Client: Which surface does this antibody Fv cover on its target, a PilZ domain-containing protein from Candidatus Firestonebacteria?

Consultant: A patch of strands and loops, where an acidic loop lies among basic and hydrophobic side chains. All structures here are predicted, and the binding verdicts are computed from them, not measured.

Client: The target sequence is MFEKRRNSRVNTIVKVDIFNYFSGKFIANGYITDVSYGGMRVESNKHFGDEDDILLKFVLNNGQYFENIKGRIVRTGKESFTYFYAIKFIDVSLRDKIRLWFYSKKMAKSDLN

The starting design is VH: EVKLLESGPGLVQPSQTLSLTCTVSGFSLSSSYVSWVRQPPGKGLEWIAAINSFGDTGYNSALKSRLSINRDTSKSQVFLKMNSLQTEDTAIYFCTRRGNYRKRDYWGPGTMVTVSS VL: DIQMTQSPPSLSASLGDKVTITCQASQDIQNLVAWYQQKPGKAPRQLIRYANKLVLGTPSRFSGSGSGRDFSFSISNVASEDIASYYCLQDVRLYTFGAGTKLEIK

Modelled complex:
Amino acid sequence: MFEKRRNSRVNTIVKVDIFNYFSGKFIANGYITDVSYGGMRVESNKHFGDEDDILLKFVLNNGQYFENIKGRIVRTGKESFTYFYAIKFIDVSLRDKIRLWFYSKKMAKSDLN
Amino acid sequence: EVKLLESGPGLVQPSQTLSLTCTVSGFSLSSSYVSWVRQPPGKGLEWIAAINSFGDTGYNSALKSRLSINRDTSKSQVFLKMNSLQTEDTAIYFCTRRGNYRKRDYWGPGTMVTVSS
Amino acid sequence: DIQMTQSPPSLSASLGDKVTITCQASQDIQNLVAWYQQKPGKAPRQLIRYANKLVLGTPSRFSGSGSGRDFSFSISNVASEDIASYYCLQDVRLYTFGAGTKLEIK
């Protein structure tokens, strides 16, 4: 799983809705700070346990809609007033993997480094 | 410090309901993922149920109609209930806390449940 | 659901040997495989997670590899305390253990 630095021409906050893995019940929303083929980083005011499994729903900056994306929280962090989470995607359909992969490739190409 | 301890009835009869308790210490249930795993004598491991840090529950699909997992976070206890017991439910029942990259998994010593007339 | 086919069911090794155990998943599970050791009469213990990441306290003679569907677990320099049964686990869709591999020392 690769970290991606956003070299953004657009300062759009990307929201993510977070749901319980087994029941599908809503837990919280958060903000995606990075996304890749294999996972994402999220900020949220909600405290999650390490290694919880969750479901994710989000729309990326290219307008692509994803729902029922299974994730596992693999790292947690806290700053002053918010939590940061590294989330690994698990059990992602081939179609969704391909869409995430192409999105990640475009974002990597748009970085002028 | 981290400990899990299973308790249960030992011997039960077919068609009855199994009730097991996992008492934990050294960690909070509200921040942990706890599972039940069983092992029939001389056989392999079988995961049967889990409860996550939010109290969300998951079950082995083959057993789901007979299972219920609950917890009392204030008492540091996780409960497993299994209805309609059969002799093939004879096993050692373990409770276990999922590990992460910093912390290992922890298991109780297990409790033997024998289903026999 | 996802089946984990583990082989061999048993191994006999001499002290100092290298042994290898395999698991094959019925579908792509990325690197979401863990390996467990269960010594006789004891509860299991996770040794490796995410295919190749040693859990804290796992001796370095243990290793894991693989991705997708095919996974391997190896013990280099087998010692007498390694007498145990070993299980792979997938936790992508709920949980499935392999059938286990019993390691004996000659």

I number each chain sequentially, with H: for heavy, L: for light and no prefix for the target. The first trial is H:G58A, at a CDR-H2 glycine that grazes F22. Does it weaken predicted binding?

Consultant: Yes, it does. No reliable pose emerges. Perhaps the loop needs glycine's flexibility or has no room for a methyl group.

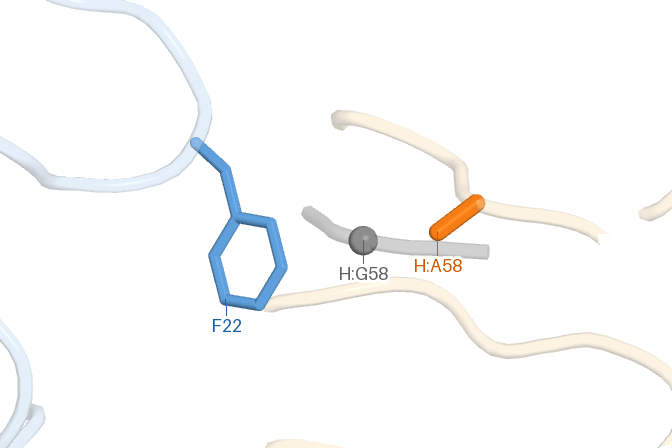
H:G58A near F22, with the old side chain gray, the new one orange and target residues blue. In every panel, a dashed line is a polar contact in that particular model; the discussion ignores those that don't recur across predictions.

Client: In CDR-L1, L:L32 rests against I90. Rate L:L32E as positive, negative or null for predicted affinity.

Consultant: Positive, most likely, so it enters the working design. Glutamate keeps the I90 contact and adds salt bridges to R72 and K88, probably exploiting charges that leucine cannot.

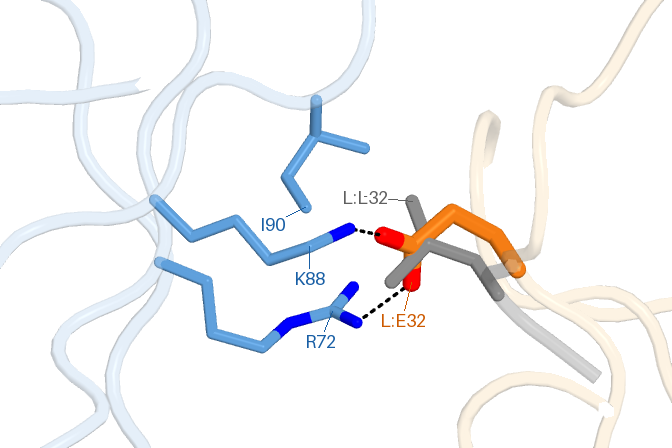
L:L32E with R72, K88 and I90.

Client: H:D56 in CDR-H2 lies against N20, F22 and S23, hydrogen bonding to the S23 side chain and the F22 and S23 backbone. Predict the consequence of H:D56E for target engagement.

Consultant: Probably weaker engagement. Glutamate touches the same residues but loses those hydrogen bonds, perhaps because it overshoots them.

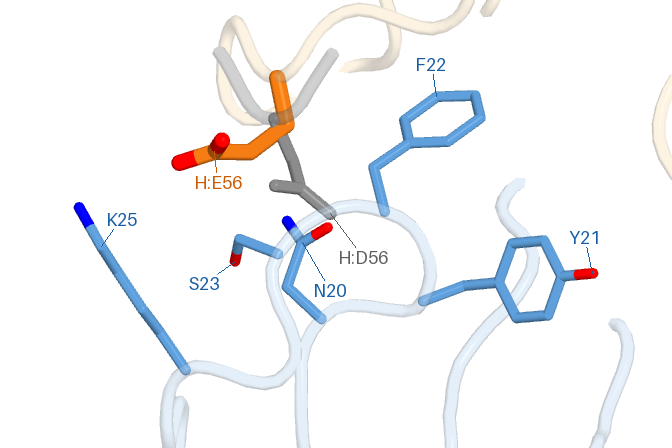
H:D56E with N20, F22, S23 and K25.

Client: L:E32 pairs with R72 and K88 and touches I90. Does L:E32D make this a better binder?

Consultant: Yes, by prediction, and it is carried forward. Aspartate keeps K88 and I90 but gives up the R72 bridge, so the contacts do not explain the gain.

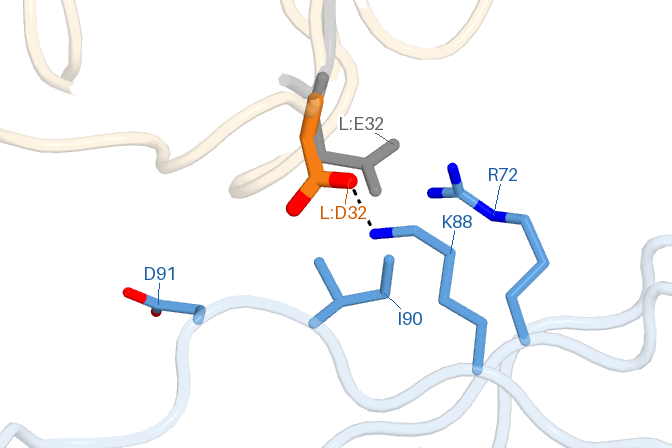
L:E32D with R72, K88 and I90.

Client: H:Y33 in CDR-H1 sits against F22. Does H:Y33W weaken binding?

Consultant: Yes, sharply, in the model. Tryptophan reaches D52 and D53 as well, but the pose shifts and neighbors lose contacts. The larger ring seems too bulky.

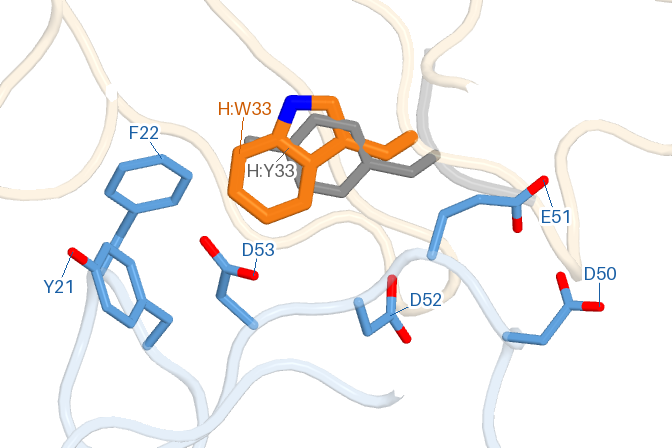
H:Y33W with F22, D52 and D53.

Client: H:S31 brushes H47, G49 and D50, H:F54 lies on I27, K46 and F48, and L:R93 pairs with D91. How do you rate H:S31T/H:F54Q/L:R93F?

Consultant: Strongly negative for predicted affinity, with no dependable pose. Losing hydrophobic packing or a salt bridge could be responsible, but no single mutation can be blamed.

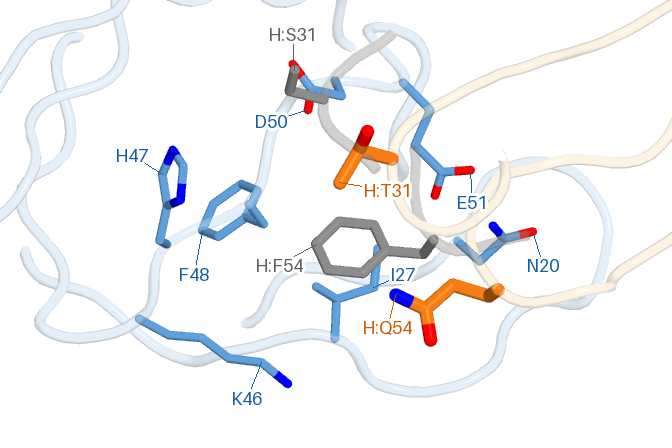
H:F54Q and H:S31T with I27, K46, H47, F48 and D50.

Client: In CDR-H3, H:G99 skims E51, while H:Y101 hydrogen bonds to and leans on R75. L:L94 touches F22. What do you predict for H:G99I/H:Y101G/L:L94R?

Consultant: Probably much weaker engagement. H:I99 and H:G101 only graze E51, L:R94 finds no steady partner, and H:K103 loses a salt bridge to D50. Moving a glycine may reshape the loop, though the effects cannot be separated.

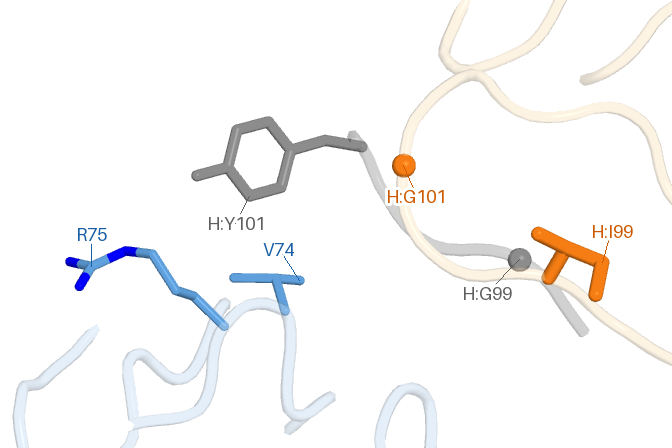
H:Y101G and H:G99I with V74 and R75.

Client: Back to H:Y33, against F22. Does H:Y33K improve the binder?

Consultant: No, the prediction is a worse one. Lysine leaves F22 for the backbone of E51, and H:R98 loses its hold there. Together with the tryptophan result, this suggests a need for a modestly sized ring.

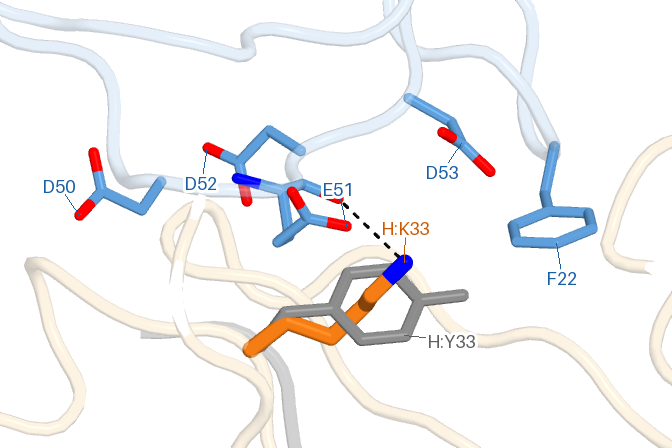
H:Y33K with F22 and E51.

Client: H:Y101 has its hydrogen bond and packing with R75. Does H:Y101D weaken binding?

Consultant: No, predicted binding looks unaffected, and the working design keeps tyrosine. Aspartate merely brushes V74, while H:R102 settles against R75. The tyrosine's contacts appear dispensable.

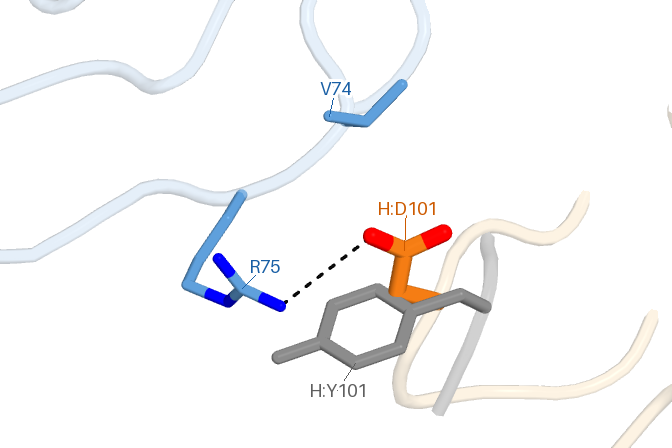
H:Y101D with V74 and R75.

Client: H:N52 in CDR-H2 hydrogen bonds to N20 and touches the target's D52. Rate H:N52D for predicted affinity.

Consultant: Positive, most likely, and it joins the working design. Aspartate keeps the N20 bond and adds contact with F22, while H:R102 and H:K103 gain salt bridges to D50 and E51. These may outweigh placing an acid beside the target's D52.

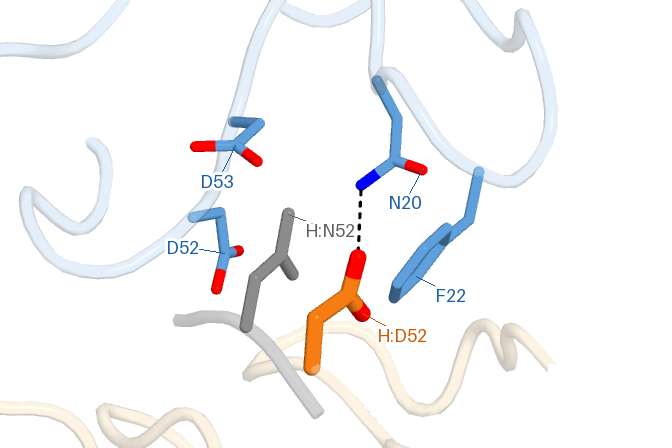
H:N52D with N20, F22 and D52.

Client: H:A50 touches F22. H:R98 in CDR-H3 bonds to the E51 backbone and pairs with D53, close to the like-charged R72. L:K53 has no steady contact. Predict the consequence of H:A50S/H:R98Y/L:K53G.

Consultant: Probably far weaker engagement, as no convincing pose forms. Removing arginine from the acidic loop is a plausible cause, but this trial does not isolate it.

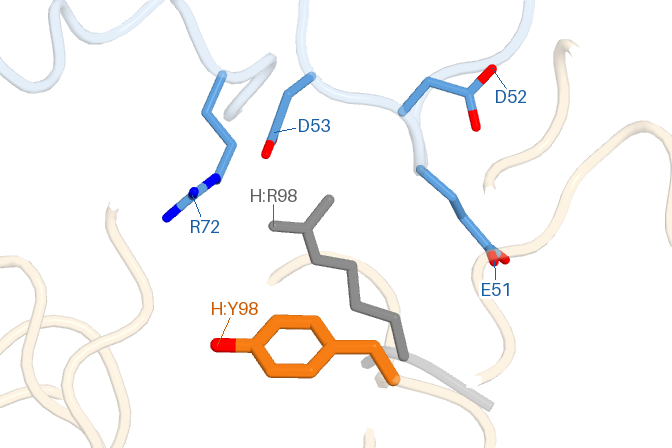
H:R98Y, laid onto the earlier design's pose, with E51, D52, D53 and R72.

Client: H:D56 touches N20, F22 and S23, bonding to S23. L:N31 hydrogen bonds to K88, and L:D32 pairs with K88 and touches I90. Does H:D56E/L:N31D/L:D32I make a better binder?

Consultant: Yes, the model says so, and all three are carried forward. H:E56 now forms a salt bridge with K25, L:D31 takes over the K88 bridge, and L:I32 rests on I90. The light chain may profit from dividing charge and packing between two residues. H:D56E hurts alone in the earlier background, so either its context matters or the others compensate.

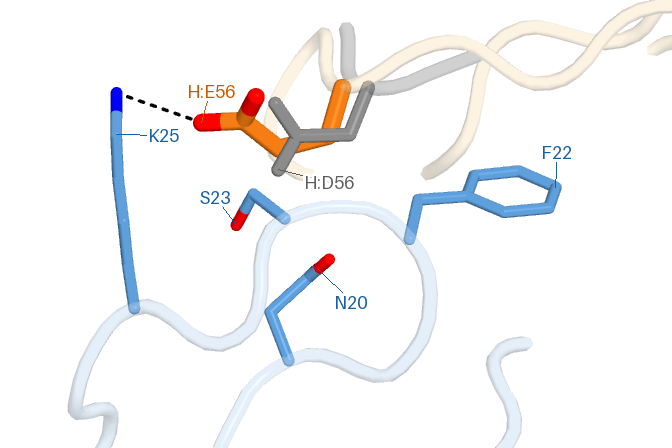
H:D56E with N20, F22, S23 and K25.

Client: L:R93 in CDR-L3 lies against D91 and forms a salt bridge with it. Does L:R93P weaken binding?

Consultant: Yes, it is predicted to. Proline touches Y21, F22 and D53 instead, which apparently does not make up for the lost charge pair. It may also constrain the loop.

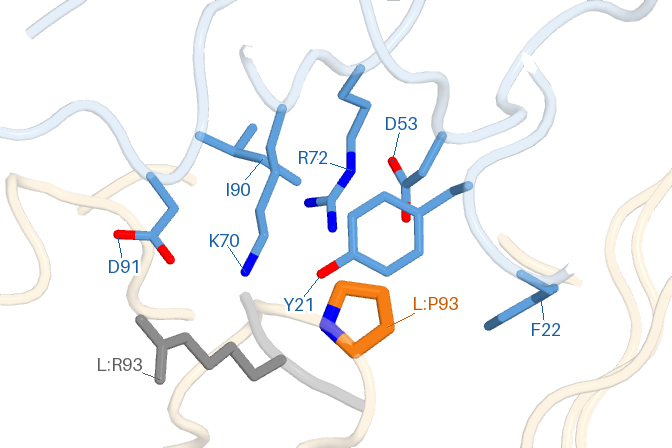
L:R93P with Y21, F22, D53 and D91.

Client: H:S53 hydrogen bonds to the target's D52 through both backbone and side chain, H:F54 touches I27, and L:D31 pairs with K88. Your rating for H:S53Y/H:F54L/L:D31E?

Consultant: Most likely very negative for affinity. The I27 and K88 contacts survive, but tyrosine trades the D52 bonds for contacts with F48 and G49. That makes H:S53Y a suspect, though it is not tested alone.

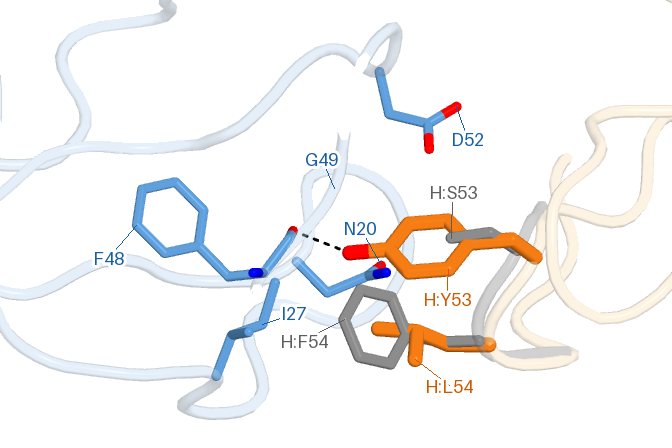
H:S53Y and H:F54L with I27, F48, G49 and D52.

Client: H:R98 holds the E51 backbone and D53. What does H:R98L do to engagement?

Consultant: It probably weakens it greatly. Leucine makes no lasting contact, and H:Y33 also lets go of E51. A short hydrocarbon offers neither charge nor hydrogen bonds, which this acidic loop seems to require.

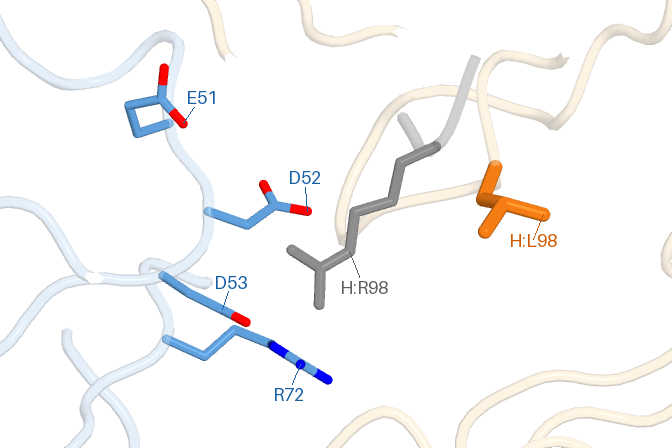
H:R98L with E51, D52, D53 and R72.

Client: H:N100 in CDR-H3 touches and hydrogen bonds to D50. Does H:N100Y give a better binder?

Consultant: No, a worse one by prediction. Tyrosine spreads over D50, E51, I73, V74 and R75 and bonds to the R75 and T76 backbone. Yet the D50 hydrogen bond goes, as does the one from the H:Y33 backbone to E51. The bulk may disturb better placed contacts.

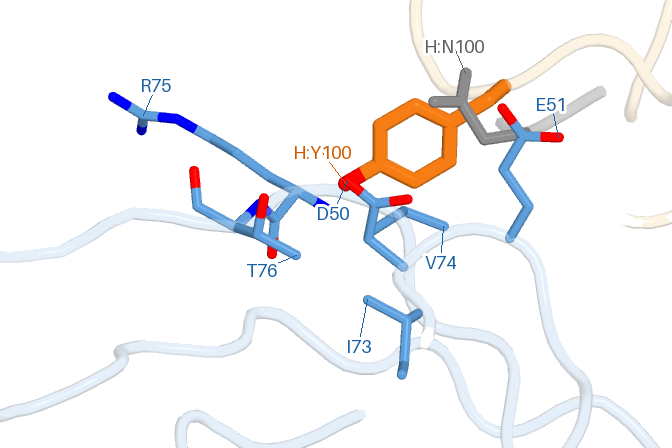
H:N100Y with D50, E51, I73, V74, R75 and T76.

Client: Take H:R98 again, with its bonds to E51 and D53. Does H:R98K weaken binding?

Consultant: Yes, in the model, though less than leucine does. Lysine loses both bonds and stays near the like-charged R72. Charge alone seems insufficient without arginine's reach and multiple hydrogen bond donors.

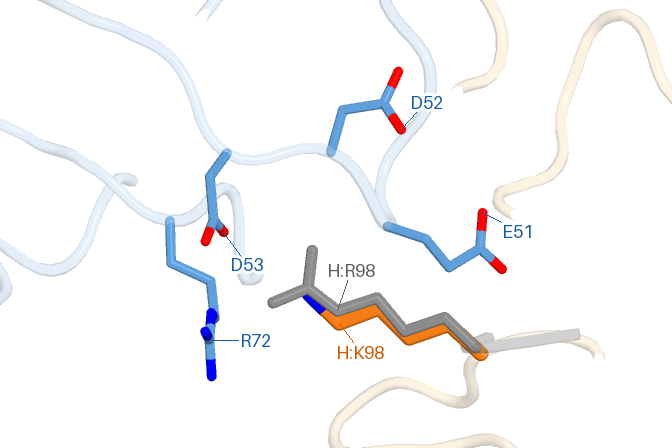
H:R98K with E51, D53 and R72.

Client: H:S53 has its backbone and side-chain bonds to the target's D52. Rate H:S53R.

Consultant: Strongly negative for predicted affinity. Arginine forms salt bridges with D50 and D52, but serine's hydrogen bonds vanish, H:Y33 loses E51 and H:A50 loses F22. As with tyrosine here, a large side chain may spoil a close fit.

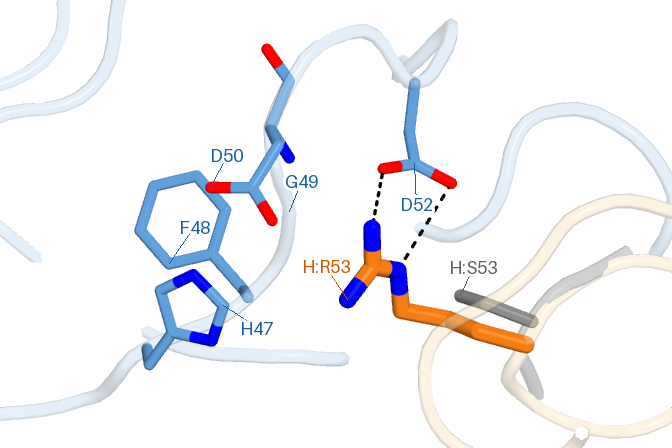
H:S53R with G49, D50 and D52.

Client: Which design comes out best overall?

Consultant: The one carrying H:N52D/H:D56E/L:N31D/L:L32I relative to the start. It is predicted to bind far better, with a confidently modelled interface.

Its sequence is VH: EVKLLESGPGLVQPSQTLSLTCTVSGFSLSSSYVSWVRQPPGKGLEWIAAIDSFGETGYNSALKSRLSINRDTSKSQVFLKMNSLQTEDTAIYFCTRRGNYRKRDYWGPGTMVTVSS VL: DIQMTQSPPSLSASLGDKVTITCQASQDIQDIVAWYQQKPGKAPRQLIRYANKLVLGTPSRFSGSGSGRDFSFSISNVASEDIASYYCLQDVRLYTFGAGTKLEIK

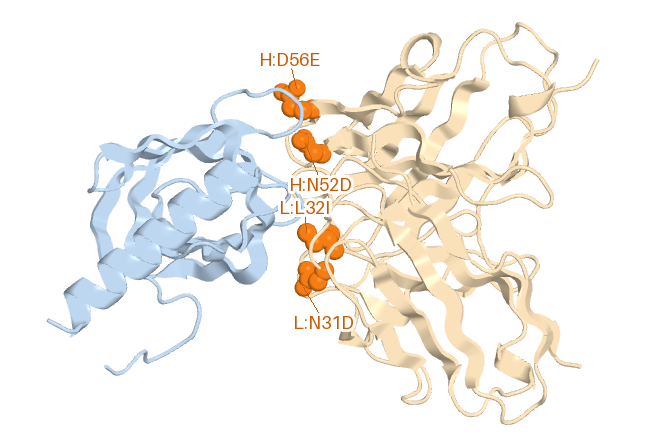
The final complex, with the target pale blue, the binder pale orange and side chains that differ from the start as orange spheres.

Client: So what does this target want from a binder?

Consultant: Along the acidic loop from D50 to D53, the predictions favor precise hydrogen bonding: arginine at H:98, serine at H:53 and asparagine at H:100. Around F22 and N20 they favor tyrosine at H:33, aspartate at H:52 and glycine at H:58. Arginine at L:93 suits D91.

They also favor an acid near K88, at L:31 or L:32, with L:32 staying against I90. Glutamate at H:56 can reach K25, but is supported only in combination. H:101 looks tolerant.

They argue against extra bulk at H:33, H:53 and H:100, and against replacing H:R98, even with lysine. Added contacts tend not to pay when they displace existing hydrogen bonds to the acidic loop.